The target is a bacterial 3-hydroxyacyl-ACP dehydratase.

Target sequence: MIRDEIEKTALADIDMSSPDTGSQKFCPAADFIGFNGHFPDYPILPAMLQVLFGVLVSEKILGKKLTLKKLDKAKFMVQIKPEETIAVTSKIIQTAPDKPGTGIKARVIITVAEKKAASMTLLLDPA

Starting minibinder sequence: MSEIAFIFYGVKGVESKEPAELDKKLLEDREFLWAIILVAKKKGFDISKFPPELKEKMRKHGLI

Modelled complex:
């Protein structure tokens, strides 16, 4: 359910700058489910949804479904409001771990109007 | 309430006078619930202090 709702907000396909880095633009409208009840007078994109935007973009880079295992170095610095265009960029920094349980690592940055709104490291496993 | 707000905003100093209400459909989504847990843990929030209804949904999905 949530993955399909996020996909509906995409403005374009992912733009790959390299085999391990891609960026996708989204514009969650006021009716996006993520704004429901996230405060009657003050709609803001929740941090946990920003994390899921990052997971989805990382999946598109790798061409496979991923399971989020751990969140690291997460910072949420700028509030994202309805109708704002966001660019969600993921760089895959580890794809072939030598040890079980080290997983795939992705560094995610979300920008709004050229300002860094969020940054995080995702630890991911193939689904 | 202010401690829960960081889960949604991630920005210090944001306060809401109204309690946050999560969408009922989102609260049935396992990935959404898991993301709440991971963000809360990263921010040092004690998840045992979540509202009972939220914890019950997390238990339903085997997350706690």
């Amino acid at each position: 359910m949530i993955r399909d709702e996020i996909e509906k907000t995409a403005l374009a396909d992912i733009d790959m700058s390299s085999p391990d880095t891609g960026s996708q633009k989204f514009c969650p409208a006021a009716d996006f489910i993520g704004f429901n009840g996230h405060f009657p007078d003050y709609p803001i994109l929740p941090a946990m949804l920003q994390v899921l935007f990052g997971v989805l973009v990382s999946e598109k880079i790798l061409g496979k479904k991923l399971t989020l295992k751990k969140l690291d170095k997460a910072k949420f610095m700028v509030q994202i409001k309805p109708e704002e265009t966001i660019a969600v960029t993921s760089k895959i920094i580890q794809t072939a771990p030598d040890k079980p349980g080290t997983g795939i690592k992705a560094r995610v940055i979300i920008t709004v109007a050229e300002k860094k709104a969020a940054s995080m490291t995702l630890l991911l496993d193939p689904a | 309430m202010s401690e829960i707000a960081f889960i949604f905003y991630g920005v210090k100093g944001v306060e809401s006078k109204e309690p946050a209400e999560l969408d009922k459909k989102l609260l049935e989504d396992r990935e959404f619930l898991w993301a709440i847990i991971l963000v809360a843990k990263k921010k040092g929030f004690d998840i045992s202090k979540f509202p009972p209804e939220l914890k019950e949904k997390m238990r339903k999905h085997g997350l706690i």

Every structure and every verdict on binding here comes from computation rather than measurement.

## Variant 1: F8L, A20E, E31Q

With F8L, A20E and E31Q, predicted binding is far weaker than in the starting design, which remains the incumbent. There, binder F8 in helix 1 lies against target H38 and M48, binder A20 meets target F39, and binder E31 forms a salt bridge with target R3. The variant cannot be placed reliably. Neutralizing the salt bridge is a plausible cause, but the three edits cannot be separated.

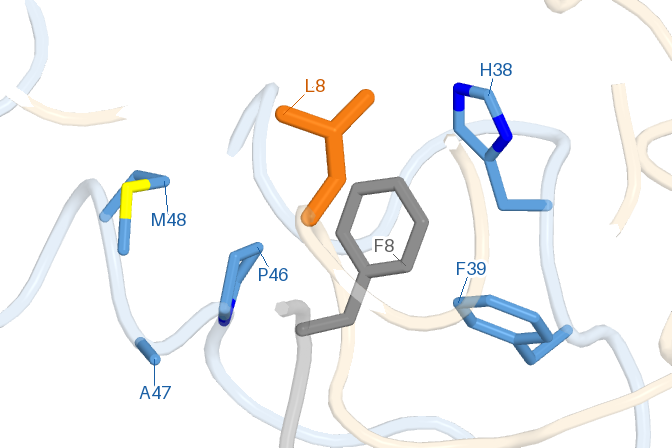
F8L near target H38, A47 and M48, with the old side chain gray, the new one orange and target residues blue. In every panel, a dashed line is a polar contact in that particular model; the text counts only contacts that most of the models share.

## Variant 2: E31K, F32L

Introduced together, E31K and F32L severely impair predicted binding, leaving no trustworthy pose. Both sit in binder helix 3. Lysine would put a positive charge opposite target R3, while leucine would offer target M48 and L49 less surface than the phenylalanine ring does. Either could be costly.

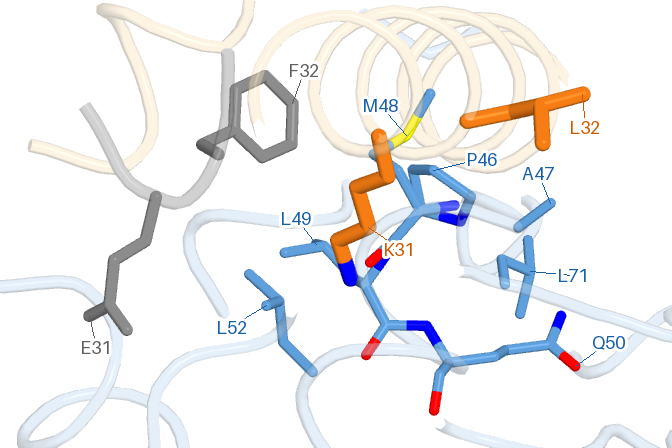
F32L and E31K overlaid on the earlier pose, near target M48, L49 and L52.

## Variant 3: A20L, K25M

The computed call for A20L with K25M is a large loss. In the incumbent, A20 rests on target F39 from a loop, and K25 on target I33 from helix 2. Greasier side chains would seem to suit both partners, so these contacts do not explain the result, and the variant's own placement is uncertain.

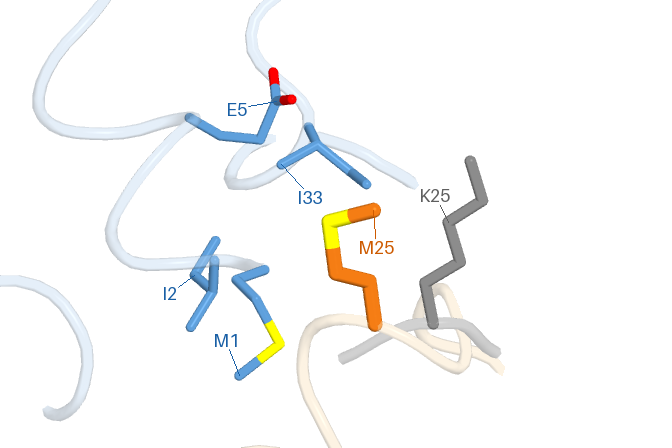
K25M beside target M1, I2, E5 and I33.

## Variant 4: V11F, K25E, R30K

In the V11F, K25E, R30K variant, modelled binding is about as strong as in the incumbent. Binder V11 only grazes the target's F76–V78 loop, whereas phenylalanine settles against it and reaches Q79 too. Meanwhile, glutamate at binder position 25 loosens the contact with target I33, and position 30 has no steady partner either way. A gain and a loss may cancel, and the edits are not kept.

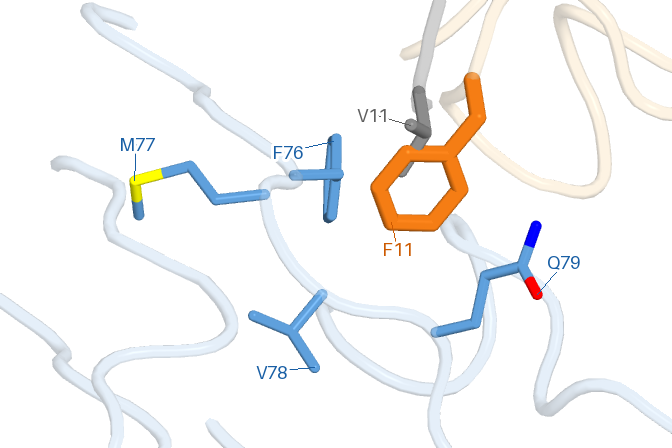
V11F beside target F76, M77, V78 and Q79.

## Variant 5: I7W, L38F

In this binder, I7W and L38F sharply weaken predicted binding. Binder I7 originally skims target A47 and M48, and binder L38 lies on the target strand at L68 and K70. One or both aromatic replacements may be too bulky, though there is no dependable pose to confirm that.

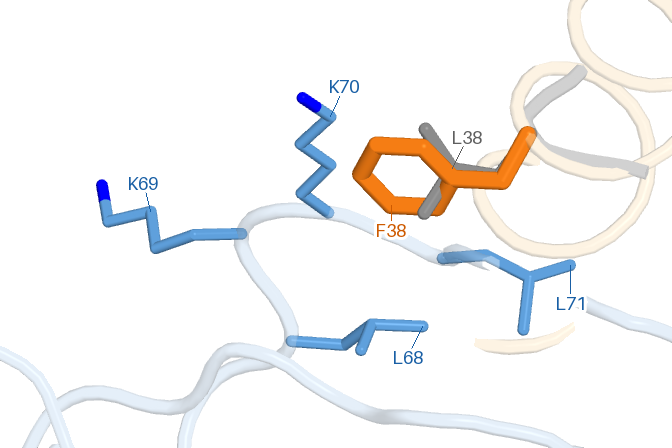
L38F along the target strand from L68 to L71.

## Variant 6: V14A, L22R

For V14A with L22R, the prediction is essentially no change. Binder L22 brushes target H38; arginine instead lies against target D31 and I33 and hydrogen-bonds to the D31 backbone. Binder position 14 stays peripheral. Elsewhere, binder F8 and D23 lose their packing on target H38 and I33, respectively, perhaps offsetting the new bond. The incumbent stays.

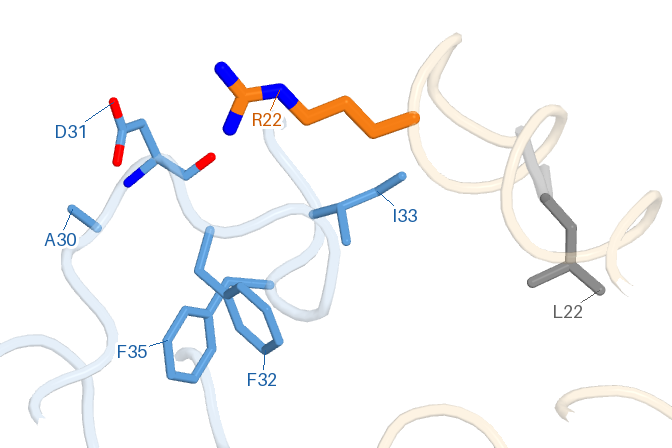
L22R near target D31 and I33, with the old binder overlaid on the new pose.

## Variant 7: V14A, E18Q, E21D

With V14A, E18Q and E21D, expected binding roughly matches the incumbent's. Binder A14 now sits against target F39, while position 18 loses its faint contacts. Binder position 21 trades a backbone hydrogen bond with target G37 for packing on H38. Binder Y9 gains target P46, but binder F8 and E31 lose packing on target H38 and R3. This looks like an even exchange, and nothing is carried forward.

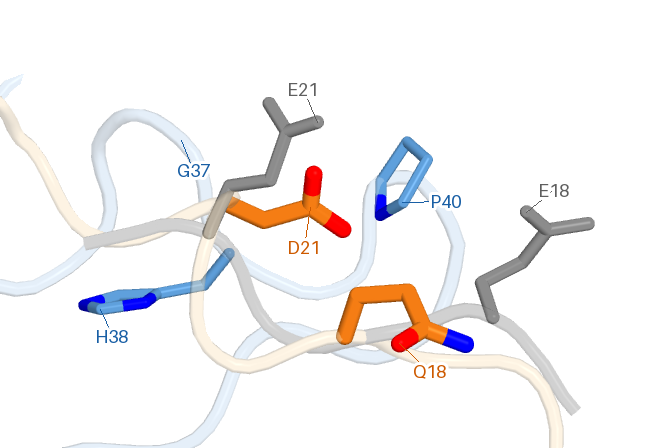
E21D and E18Q near target G37, H38 and P40.

## Variant 8: L22I, A35S

Introducing L22I and A35S impairs predicted binding. Binder position 22 remains marginal, and serine at 35 meets the same target residues as alanine did, M48 and L52. A hydroxyl between those nonpolar side chains probably sheds water without gaining a good partner. Binder F8 also loses target H38, however, and the serine is not tested alone.

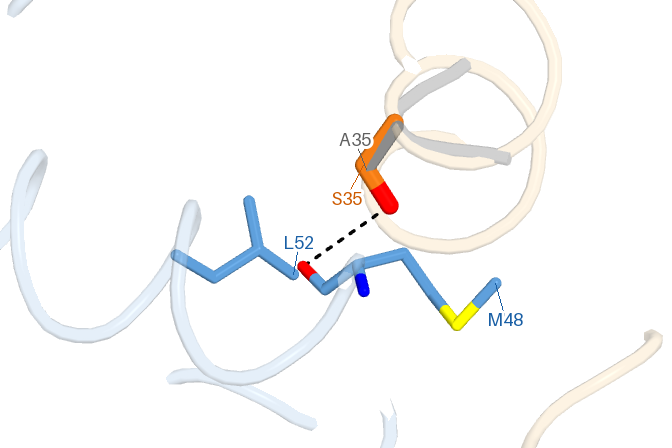
A35S beside target M48 and L52.

## Variant 9: Y9A, K25R, L26K

The computed verdict on Y9A, K25R and L26K is a loss, with no settled pose. In the incumbent, Y9 covers target F39 and I44, while K25 and L26 both meet target I33. Alanine removes most of a side chain, and lysine at 26 brings charge to a hydrophobic contact. Both seem likelier causes than the conservative K25R.

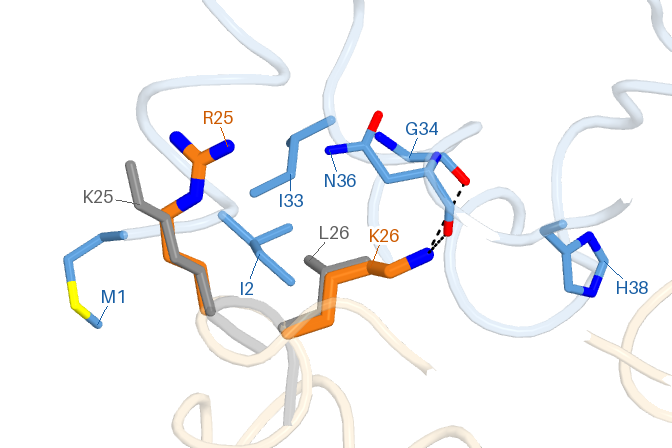
L26K and K25R near target M1, I2 and I33.

## Variant 10: I7M, Y9E, K25V

In the I7M, Y9E, K25V variant, predicted binding is much weaker than in the incumbent. Glutamate puts a charge where binder Y9 meets target F39 and I44, valine shortens the reach toward target I33, and methionine alters a light contact with target A47 and M48. The charge is a reasonable suspect, but the pose is too uncertain to tell.

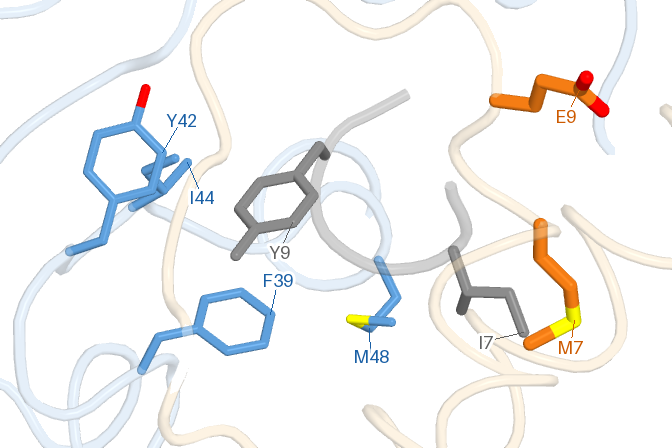
Y9E and I7M overlaid on the earlier pose, near target F39, I44 and M48.

## Variant 11: Y9W, A35M, L38A

Together, Y9W, A35M and L38A greatly reduce modelled binding, and no clear docking emerges. The first two enlarge side chains already in contact, one with target F39 and I44, the other with target M48 and L52. The third trims the leucine lying on target L68 and K70. Crowding, lost packing or both could be responsible.

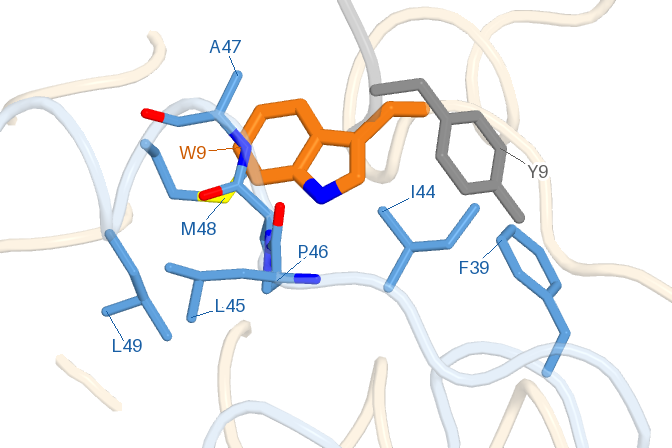
Y9W overlaid on the earlier pose, near target F39, I44 and P46.

## Variant 12: F8Q, E31Q

The prediction for F8Q with E31Q is a large loss. One glutamine would place a polar amide against target M48, and the other removes the charge paired with target R3. No new contacts can be read reliably. E31Q has now appeared in two steep losses, but each time alongside an edit at binder position 8.

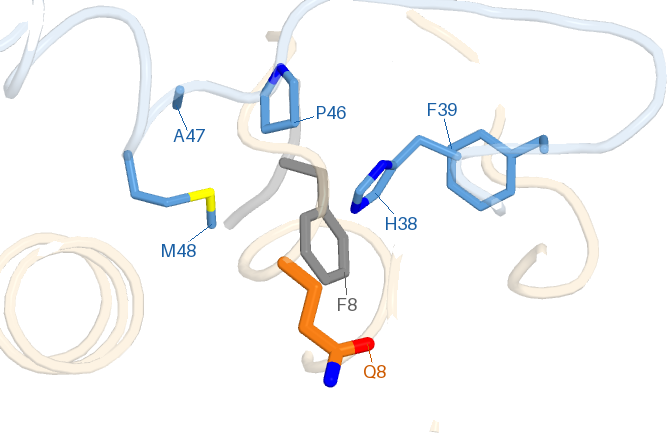
F8Q overlaid on the earlier pose, near target H38, A47 and M48.

## Variant 13: Y9L, E18F

With Y9L and E18F, computed binding is about level with the incumbent, which stays. Binder L9 keeps the tyrosine's contact with target F39 and exchanges target I44 for H38. Binder position 18 goes from grazing target F39 and P40 to having no steady partner. Position 9 apparently can do without an aromatic ring.

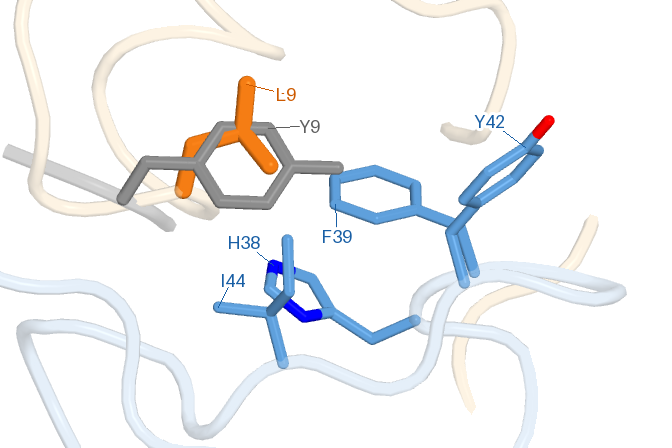
Y9L among target H38, F39, Y42 and I44.

## Variant 14: Y9L, E31V, F32Q

When introduced into this binder, Y9L, E31V and F32Q badly impair predicted binding and leave the pose unresolved. Since Y9L was just tolerated, suspicion falls on helix 3. Valine cannot form the salt bridge with target R3, and glutamine is a poor match for target M48 and L49.

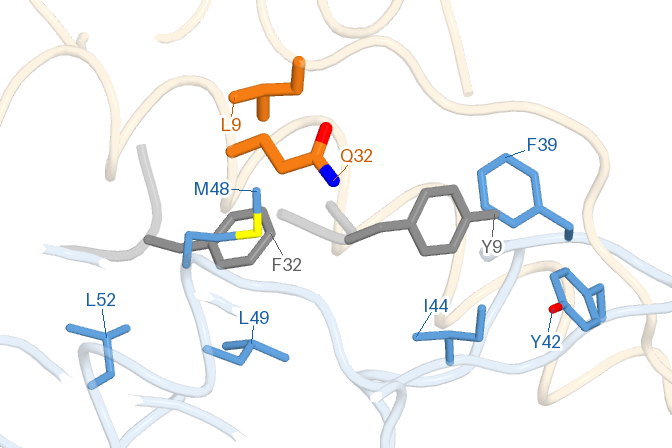
Y9L and F32Q overlaid on the earlier pose, near target F39, I44, M48 and L49.

## Variant 15: K25R, K42N

The computed call for K25R with K42N is a gain, and this becomes the incumbent. Binder R25 keeps the contact with target I33. Binder N42 gives up the lysine's salt bridge with target D72 and tucks against target L71 and A74, where a short, neutral side chain may fit better. In helix 1, binder A5 picks up target F39, and binder Y9 adds target L45 and P46. Neither edit can take sole credit.

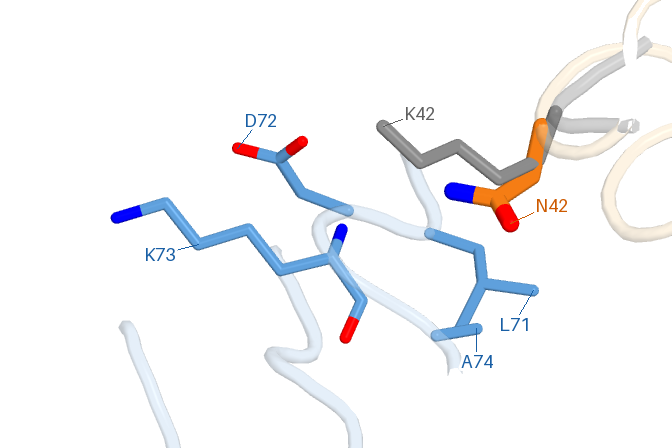
K42N beside target L71, D72, K73 and A74.

## Variant 16: Y9N, A20Y

In the Y9N, A20Y variant, predicted binding is about as strong as in the new incumbent. Binder N9 retains target F39 and I44 but loses the tyrosine's other contacts, including a hydrogen bond to target H38. Binder Y20 covers target H38 and F39, where alanine met G37 and H38, and may compensate. Binder S16 also gains target F39, while binder V39 loses target A47. Neither edit is kept.

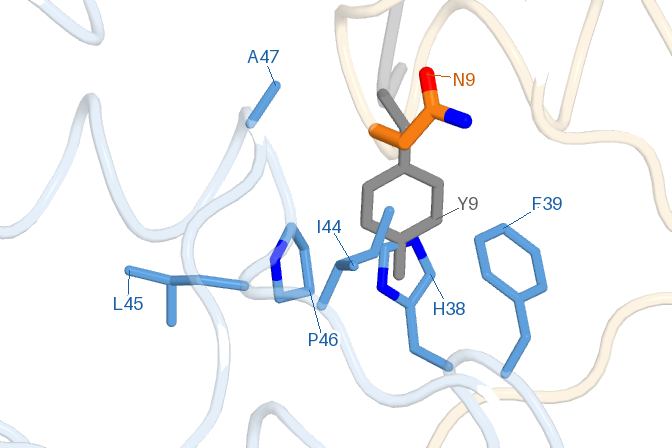
Y9N near target H38, F39, I44 and P46.

## Variant 17: A20I, E31D

Adding A20I and E31D has little effect on expected binding, so the incumbent stands. Binder I20 shifts from target G37 and H38 to F39, which binder A5 releases. Binder D31 loses the glutamate's packing against target R3 but preserves the salt bridge, suggesting that charge matters more than length here.

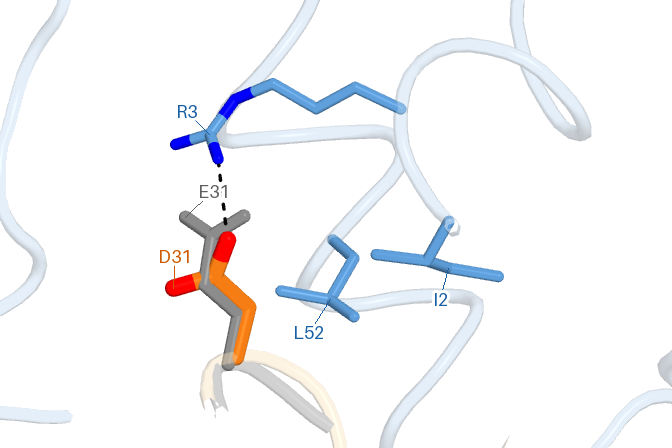
E31D near target I2, R3 and L52.

## Variant 18: F8L, V11H, K43F

For F8L, V11H and K43F, the prediction is a gain, and all three are carried forward. Binder V11 met only target Q79; histidine spans target F76 through Q79 and hydrogen-bonds to the F76 backbone. Binder F43 replaces lysine against target F76, offering an aromatic partner. Binder L8 keeps target M48 and makes a backbone hydrogen bond with target A47.

Binder A5 loses target F39 and binder Y9 loses target L45, but a better hold on the F76 loop plausibly outweighs that. Leucine's acceptance at position 8 also points to A20E or E31Q in variant 1, although the background differs.

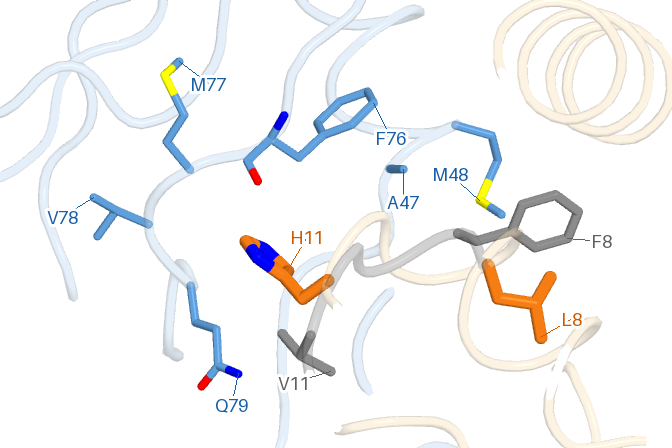
V11H and F8L with target A47, M48 and the F76–Q79 loop.

## Variant 19: I7V, L22F, S48E

With I7V, L22F and S48E, modelled binding is stronger than in the incumbent, and the edits are kept. Binder F22 rests on target P46, whereas leucine only brushed target H38. Binder V7 still just skims target A47, and binder position 48 has no steady contact. Elsewhere, binder R25 gains target M1 and binder Y9 loses target F39. Aromatic rings pair well with proline, making L22F the likeliest contributor, though it is not isolated.

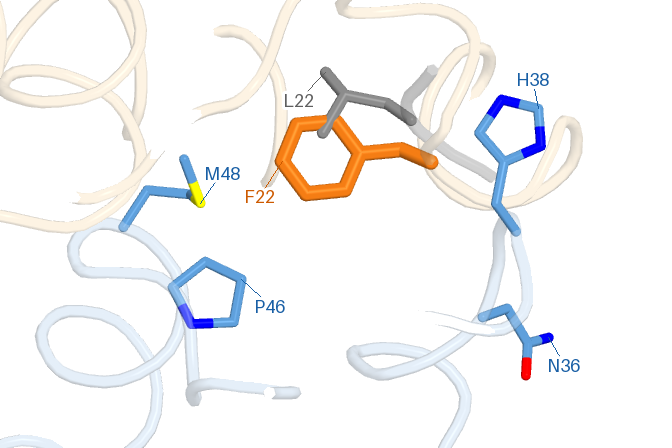
L22F near target N36, H38, P46 and M48.

## What the target favors

The best design is variant 19, predicted to bind far better than the start. It carries I7V, F8L, V11H, L22F, K25R, K42N, K43F and S48E.

Final sequence: MSEIAFVLYGHKGVESKEPAEFDKRLLEDREFLWAIILVAKNFGFDIEKFPPELKEKMRKHGLI

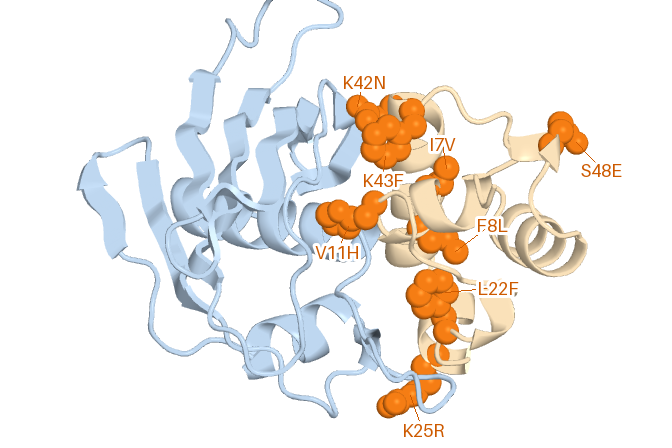
The final complex, with the target pale blue, the binder pale orange and side chains that differ from the start as orange spheres.

The predictions favor a hydrophobic core around target M48, L49 and L52, supplied by binder L8, F32, A35, I36 and V39. Leucine or phenylalanine serves at position 8, while 35 seems best small and nonpolar. Alongside, binder L38 lies on the target strand and binder W34 hydrogen-bonds to the backbone of target L68.

Near the target's N-terminus, they favor an acid at binder position 31 facing target R3, with binder R25 and L26 covering target I33. Binder D23 and D29 add hydrogen bonds to target N36 and I2, though neither was varied.

The predicted gains come with edits around this core, always in combination: a short amide at binder 42 that ends up bonding to the backbone of target K73 and A74, histidine at 11 and phenylalanine at 43 against the target's F76 loop, and a ring at 22 against target P46. Binder position 9 is more flexible, accepting tyrosine, leucine or asparagine in suitable company.

The predictions disfavor designs that remove the negative charge at binder 31, put polar side chains at 8, 32 or 35, charge positions 9 or 26, add much bulk at 7 or 35, or resize L38. Because these edits were always accompanied by others, each caution is an inference from the pattern.